The target is mobile mystery protein B from Hyphomicrobiales.

Target sequence: IGIDPVQIGVQLRGLMDDARYWADNNTYSAIEVAVRLHHKLVFIHPFPNGNGRHARIMADVVLEKIYGAEPIDWTSGSNLQKMSERRAAYIAALKAADNYDLEPMLAFVGPGVS

Starting binder: MKDKEERRVVKYVKEMVKSFPNDPDASDDLFRLILTSDDPELGKKLIKLAIKYIKKISKNPEAVRFLITLLRAAKLFLEFIDEVEKNR

All structures and binding effects described here come from computation, not measurement.

## Step 1: R72F

Owing to R72F, the complex is predicted to strengthen. R72, on the binder's helix 4, makes no lasting contact with the target, whereas phenylalanine rests against target G9 and L12. Glycine leaves room on a helix surface, and an aromatic ring probably suits this nonpolar spot better than a flexible, charged arginine. R72F is carried forward.

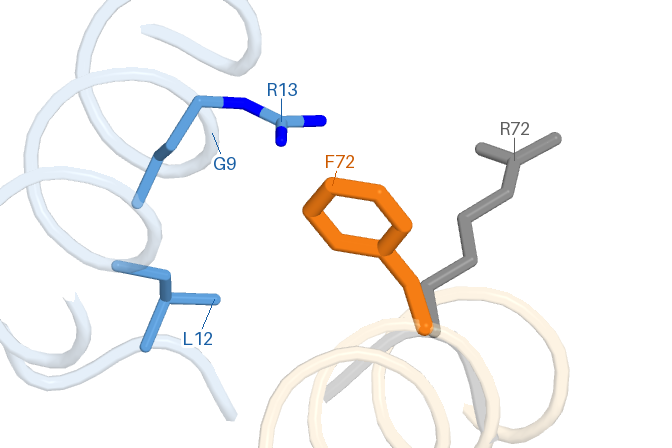
R72F beside target G9, L12 and R13, with the old side chain gray, the new one orange and target residues blue. Throughout, dashed lines are the polar contacts of just the one model drawn; the text follows the consensus of the predictions, so the two can differ.

## Step 2: E5K

E5K is likely neutral for predicted binding, relative to the best design so far. Neither glutamate nor lysine at this helix 1 position engages the target, which presumably explains why reversing the charge matters so little. E5 stays.

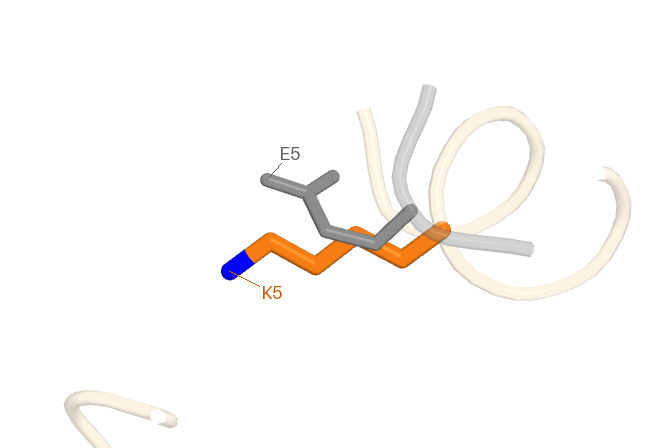
E5K, with no target residue near enough to draw.

## Step 3: D28I + I81L

The D28I + I81L change greatly helps predicted binding. On the binder's helix 2, D28 forms a salt bridge with target R53 and a hydrogen bond with H54, and touches I57. Isoleucine gives these up and packs against R53 and H54. On helix 4, L81 meets target K65 and I66, just as I81 does.

Burying a carboxylate costs hydration, so a nonpolar side chain may be better at 28 even without the salt bridge. Neither substitution is tested alone, however, so the credit belongs to the pair. Both are carried forward.

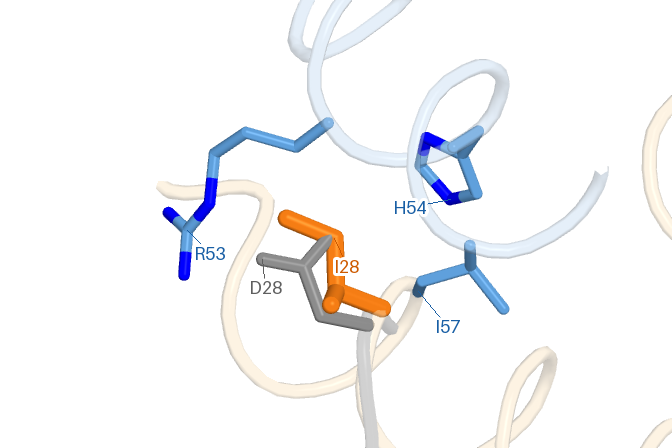
D28I with target R53, H54 and I57.

## Step 4: L76K + E83L + R88H

With L76K + E83L + R88H, the modelled complex weakens. Binder L76 lies against target L12 and R13, while lysine only grazes M16. L83 still touches target R20 but cannot form the glutamate's salt bridge. At the binder's tip, H88 loses the arginine's packing and hydrogen bond to the backbone of target I66. Any of these losses could be responsible, and the set is dropped.

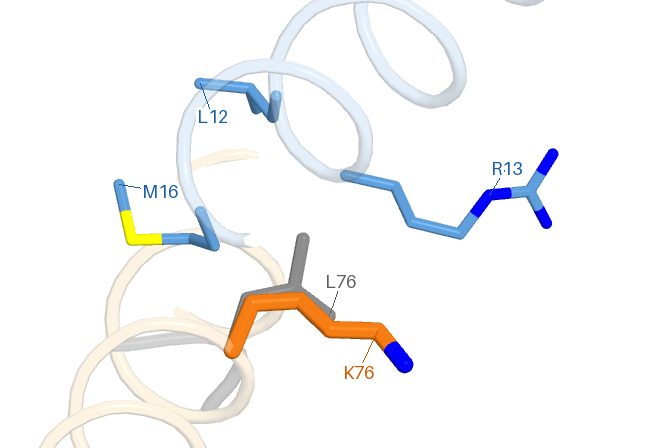
L76K with target L12, R13 and M16.

## Step 5: D25E + S27N + F31R

D25E + S27N + F31R is expected to be highly detrimental to binding. In the best design so far, binder D25 pairs with target R53, S27 hydrogen-bonds to H54, and F31 sits against H54, I57 and M58. The variant cannot be placed reliably on the target, so its contacts are unknown. A charged arginine in the ring's largely nonpolar site is a plausible cause, though not an isolated one. None is kept.

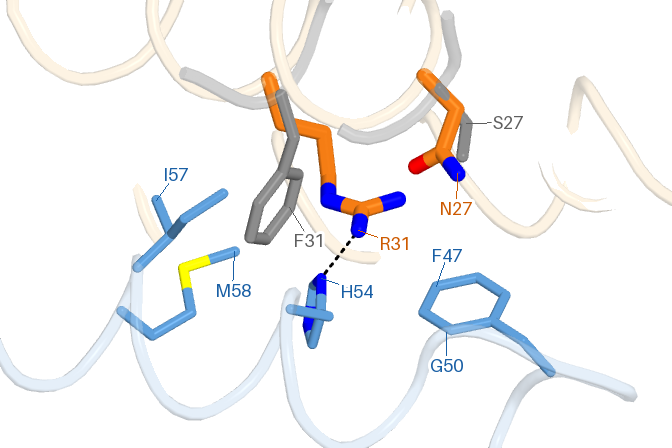
F31R and S27N with target F47, G50, H54, I57 and M58.

## Step 6: L70T + L76W + F80N

The L70T + L76W + F80N change severely hurts predicted binding, and again no dependable bound arrangement emerges. In the binder's helix 4, L70 normally contacts target F47 and H54, L76 contacts L12 and R13, and F80 spans M16, A19, R20 and I66. Threonine and asparagine offer less nonpolar surface, and tryptophan may crowd its site, but these effects cannot be separated. All three are discarded.

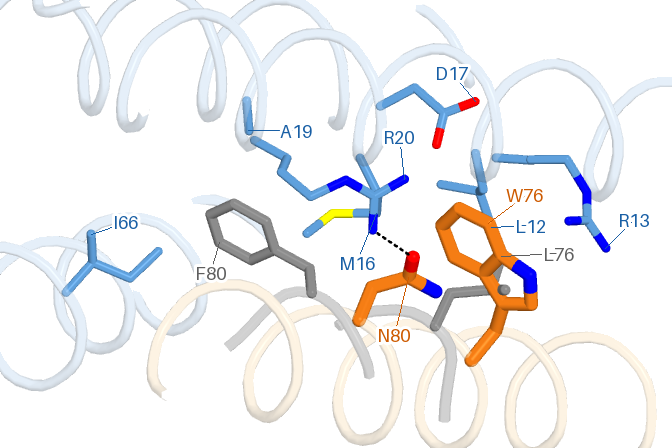
F80N and L76W with target L12, R13, M16, D17, A19, R20 and I66.

## Step 7: R32G + L70G + L76E

Owing to R32G + L70G + L76E, the complex is predicted to weaken sharply. Binder position 32 loses target I57, and position 70 exchanges packing on F47 and H54 for a backbone hydrogen bond with P46. E76 gains a salt bridge to target R13 but leaves L12. The new polar contacts apparently do not repay the lost packing, and glycines may also destabilize the binder's helices. The set is dropped.

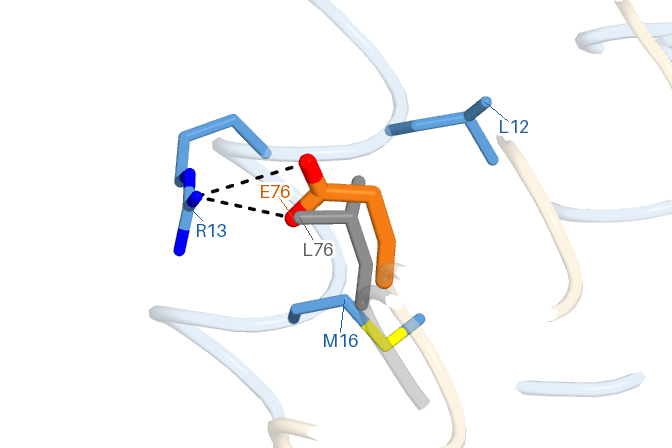
L76E with target L12, R13 and M16.

## Step 8: T69M + F77E

T69M + F77E is likely detrimental to modelled binding. Binder T69 touches target P46 and F47, whereas methionine here reaches P5 and I8. F77 fills a hydrophobic patch of target M16, M58, V61 and V62, and glutamate keeps only the methionines. A charge in that patch is the more natural suspect, although the pair cannot prove it. Neither is kept.

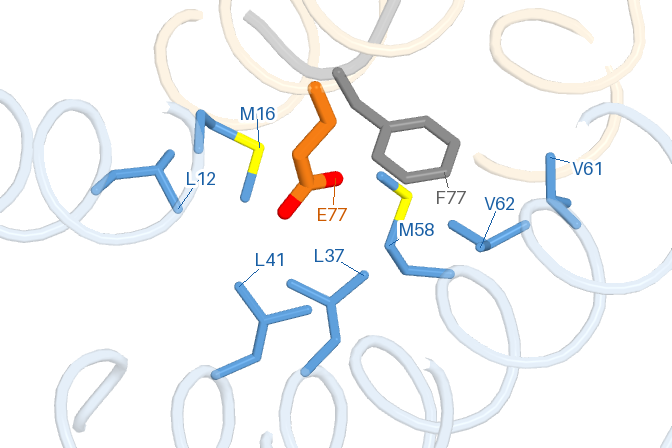
F77E with target L12, M16, L37, L41, M58, V61 and V62.

## Step 9: F31L

The F31L change hurts predicted binding. Leucine on the binder's helix 2 still touches target H54 and M58 but no longer reaches I57. Since this conservative substitution is made alone, it suggests that hydrophobicity is not enough and that the ring's size or flat shape matters. F31 stays.

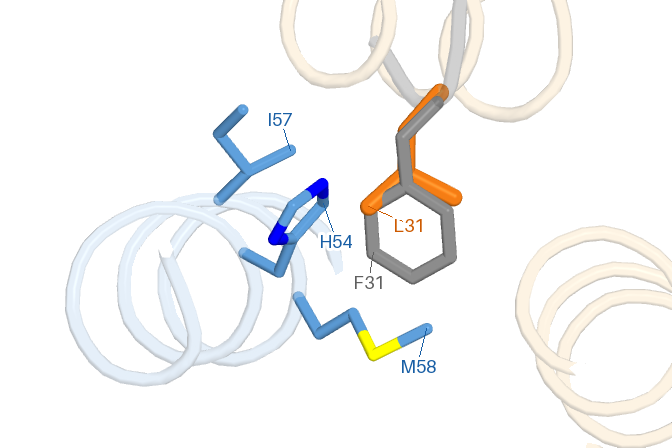
F31L with target H54, I57 and M58.

## Step 10: E83K + R88E

With E83K + R88E, the computed complex weakens. Binder K83 places a positive charge beside target R20, replacing a salt bridge with likely repulsion. E88 cannot donate the arginine's hydrogen bond to the backbone of target I66 and loses contact. Step 4 removes these same interactions, which supports their value without telling them apart. The pair is dropped.

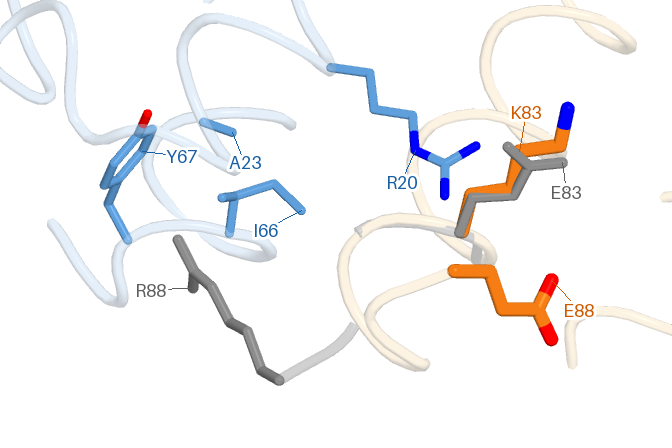
E83K and R88E with target R20, A23, I66 and Y67.

## Step 11: F77E

F77E alone is expected to be strongly detrimental to binding. The glutamate keeps target M16 and M58 and hydrogen-bonds to H54, but leaves V61 and V62. Binder S27 meanwhile loses its own bond to H54. One hydrogen bond probably cannot pay for burying a charge and removing the ring, which supports the suspicion from step 8. F77 stays.

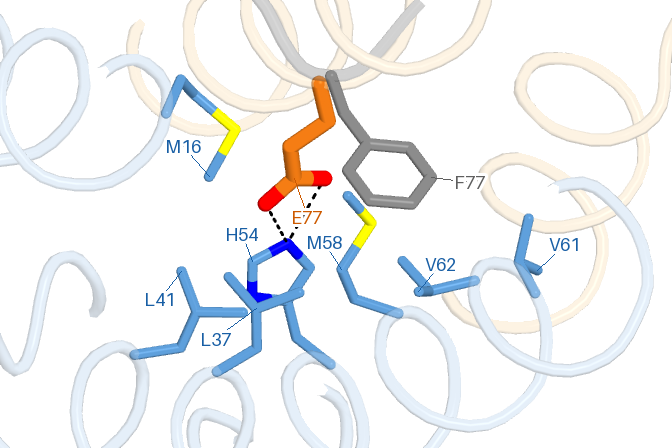
F77E with target M16, L37, L41, H54, M58, V61 and V62.

## Step 12: P24Q + D25E + V84H

The P24Q + D25E + V84H change hurts modelled binding. Binder Q24 keeps the proline's contact with target N49 but loses G50, and E25 preserves the salt bridge to R53. On helix 4, V84 nestles among target R20, A23 and I66, whereas histidine touches only I66. The bulkier, more polar ring may fit poorly, though the other substitutions could contribute. None is kept.

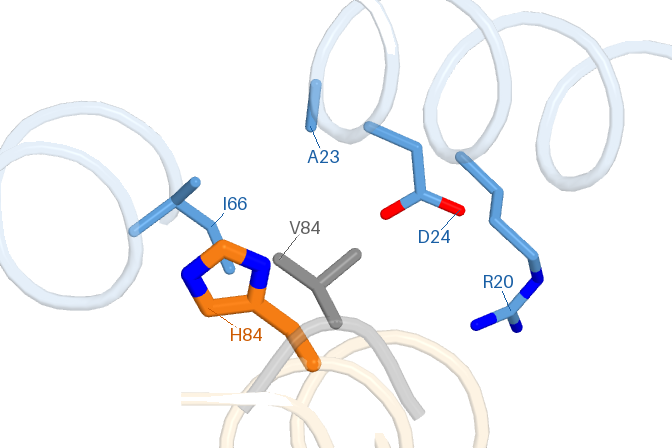
V84H with target R20, A23, D24 and I66.

## Step 13: L70M

After L70M, the predicted complex holds about as well as before. Binder M70 keeps the leucine's contact with target F47 and loses the one with H54. A similarly sized nonpolar side chain seems sufficient here. With no clear gain, L70 stays.

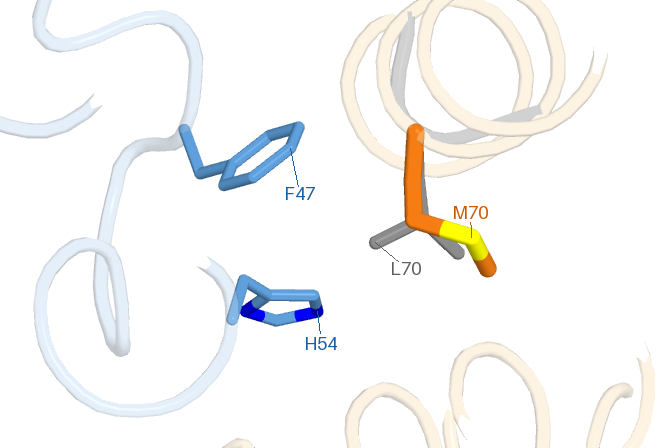
L70M with target F47 and H54.

## Step 14: P24V + T69M + A73V

P24V + T69M + A73V is likely beneficial for predicted binding. Binder M69 retains the threonine's contacts with target P46 and F47 and adds I8. A73 only brushes target L12 and F47, while valine packs against both. Binder V24 keeps target N49 but loses G50.

The larger helix 4 side chains plausibly fill spare nonpolar space, though no single substitution can take the credit. T69M also appears in step 8, where F77E may mask its effect. All three are carried forward.

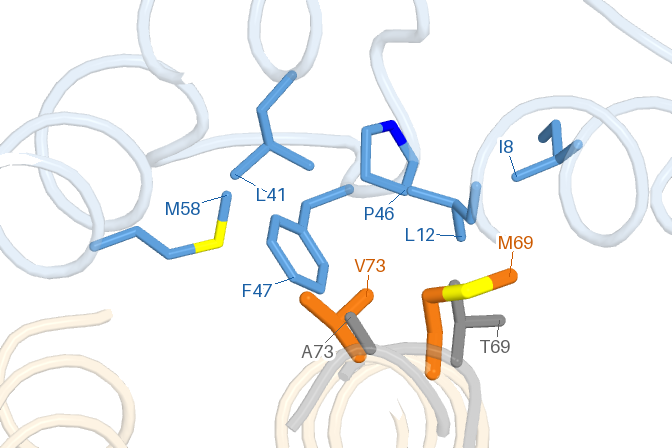
T69M and A73V with target I8, L12, L41, P46, F47 and M58.

## Step 15: L70M

The L70M change, now made beside binder M69 and V73, is neutral for predicted binding. Methionine again keeps target F47 and loses H54, and V73 slips off F47 with no evident cost. The position appears tolerant of either side chain, and L70 stays.

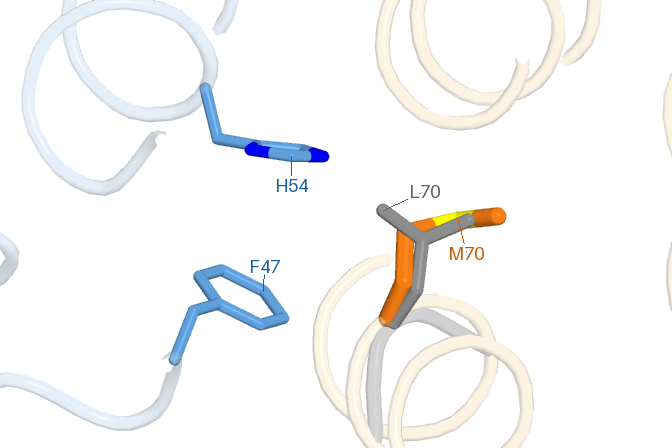
L70M with target F47 and H54.

## Step 16: F77E

Owing to F77E, the updated complex is predicted to weaken. As in step 11, glutamate gives up target V61 and V62 and bonds to H54, while binder S27 loses that partner. Binder I28 and F66 also lose contact with target H54. The penalty is milder this time, for reasons the contacts do not reveal. F77 stays.

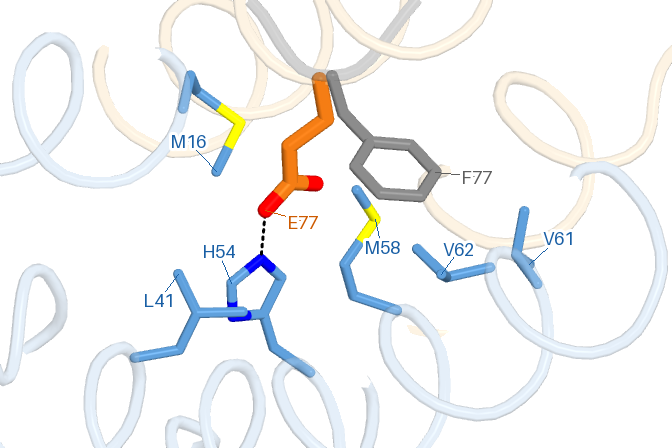
F77E with target M16, L41, H54, M58, V61 and V62.

## The resulting design

The best design overall is that of step 14, carrying P24V + D28I + T69M + R72F + A73V + I81L. Its modelled interface is confident, and it is predicted to bind far better than the starting design.

Final binder: MKDKEERRVVKYVKEMVKSFPNDVDASIDLFRLILTSDDPELGKKLIKLAIKYIKKISKNPEAVRFLIMLLFVAKLFLEFLDEVEKNR

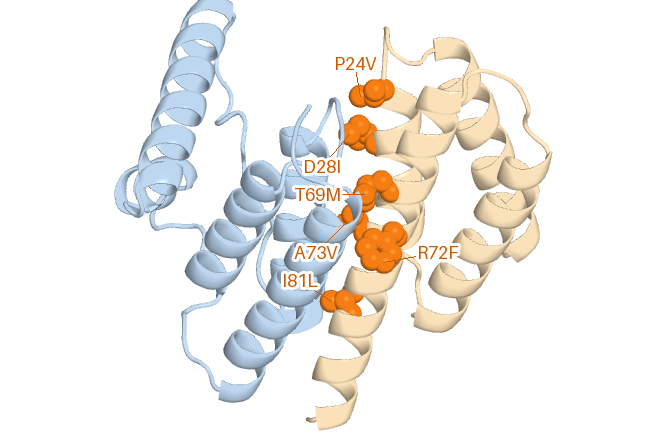
The whole final complex, with the target pale blue, the binder pale orange and side chains that differ from the start as orange spheres.

## What this target wants

The predictions favor a broad nonpolar face built from the binder's helices 2 and 4. The clearest single-substitution evidence is for phenylalanine at three positions: 77 against target M16, M58, V61 and V62, 31 against H54 and I57, and 72 near L12. Position 70 accepts leucine or methionine against target F47.

Evidence from combined substitutions favors nonpolar I28 beside target R53 and H54, M69 and V73 around F47, and L81 against K65 and I66. It also supports keeping L76 on target L12, F80 on M16 and A19, and a compact V84 near A23.

Around this core, the favored design keeps complementary polar groups: binder D25 for target R53, S27 for H54, E83 for R20, and R88 for the backbone of I66. The predictions argue against a buried charge at 77 or a smaller side chain at 31 and, less directly, against glycines in the contact helices or a positive charge facing target R20. A new salt bridge or hydrogen bond appears to be a poor trade for well-fitted hydrophobic packing.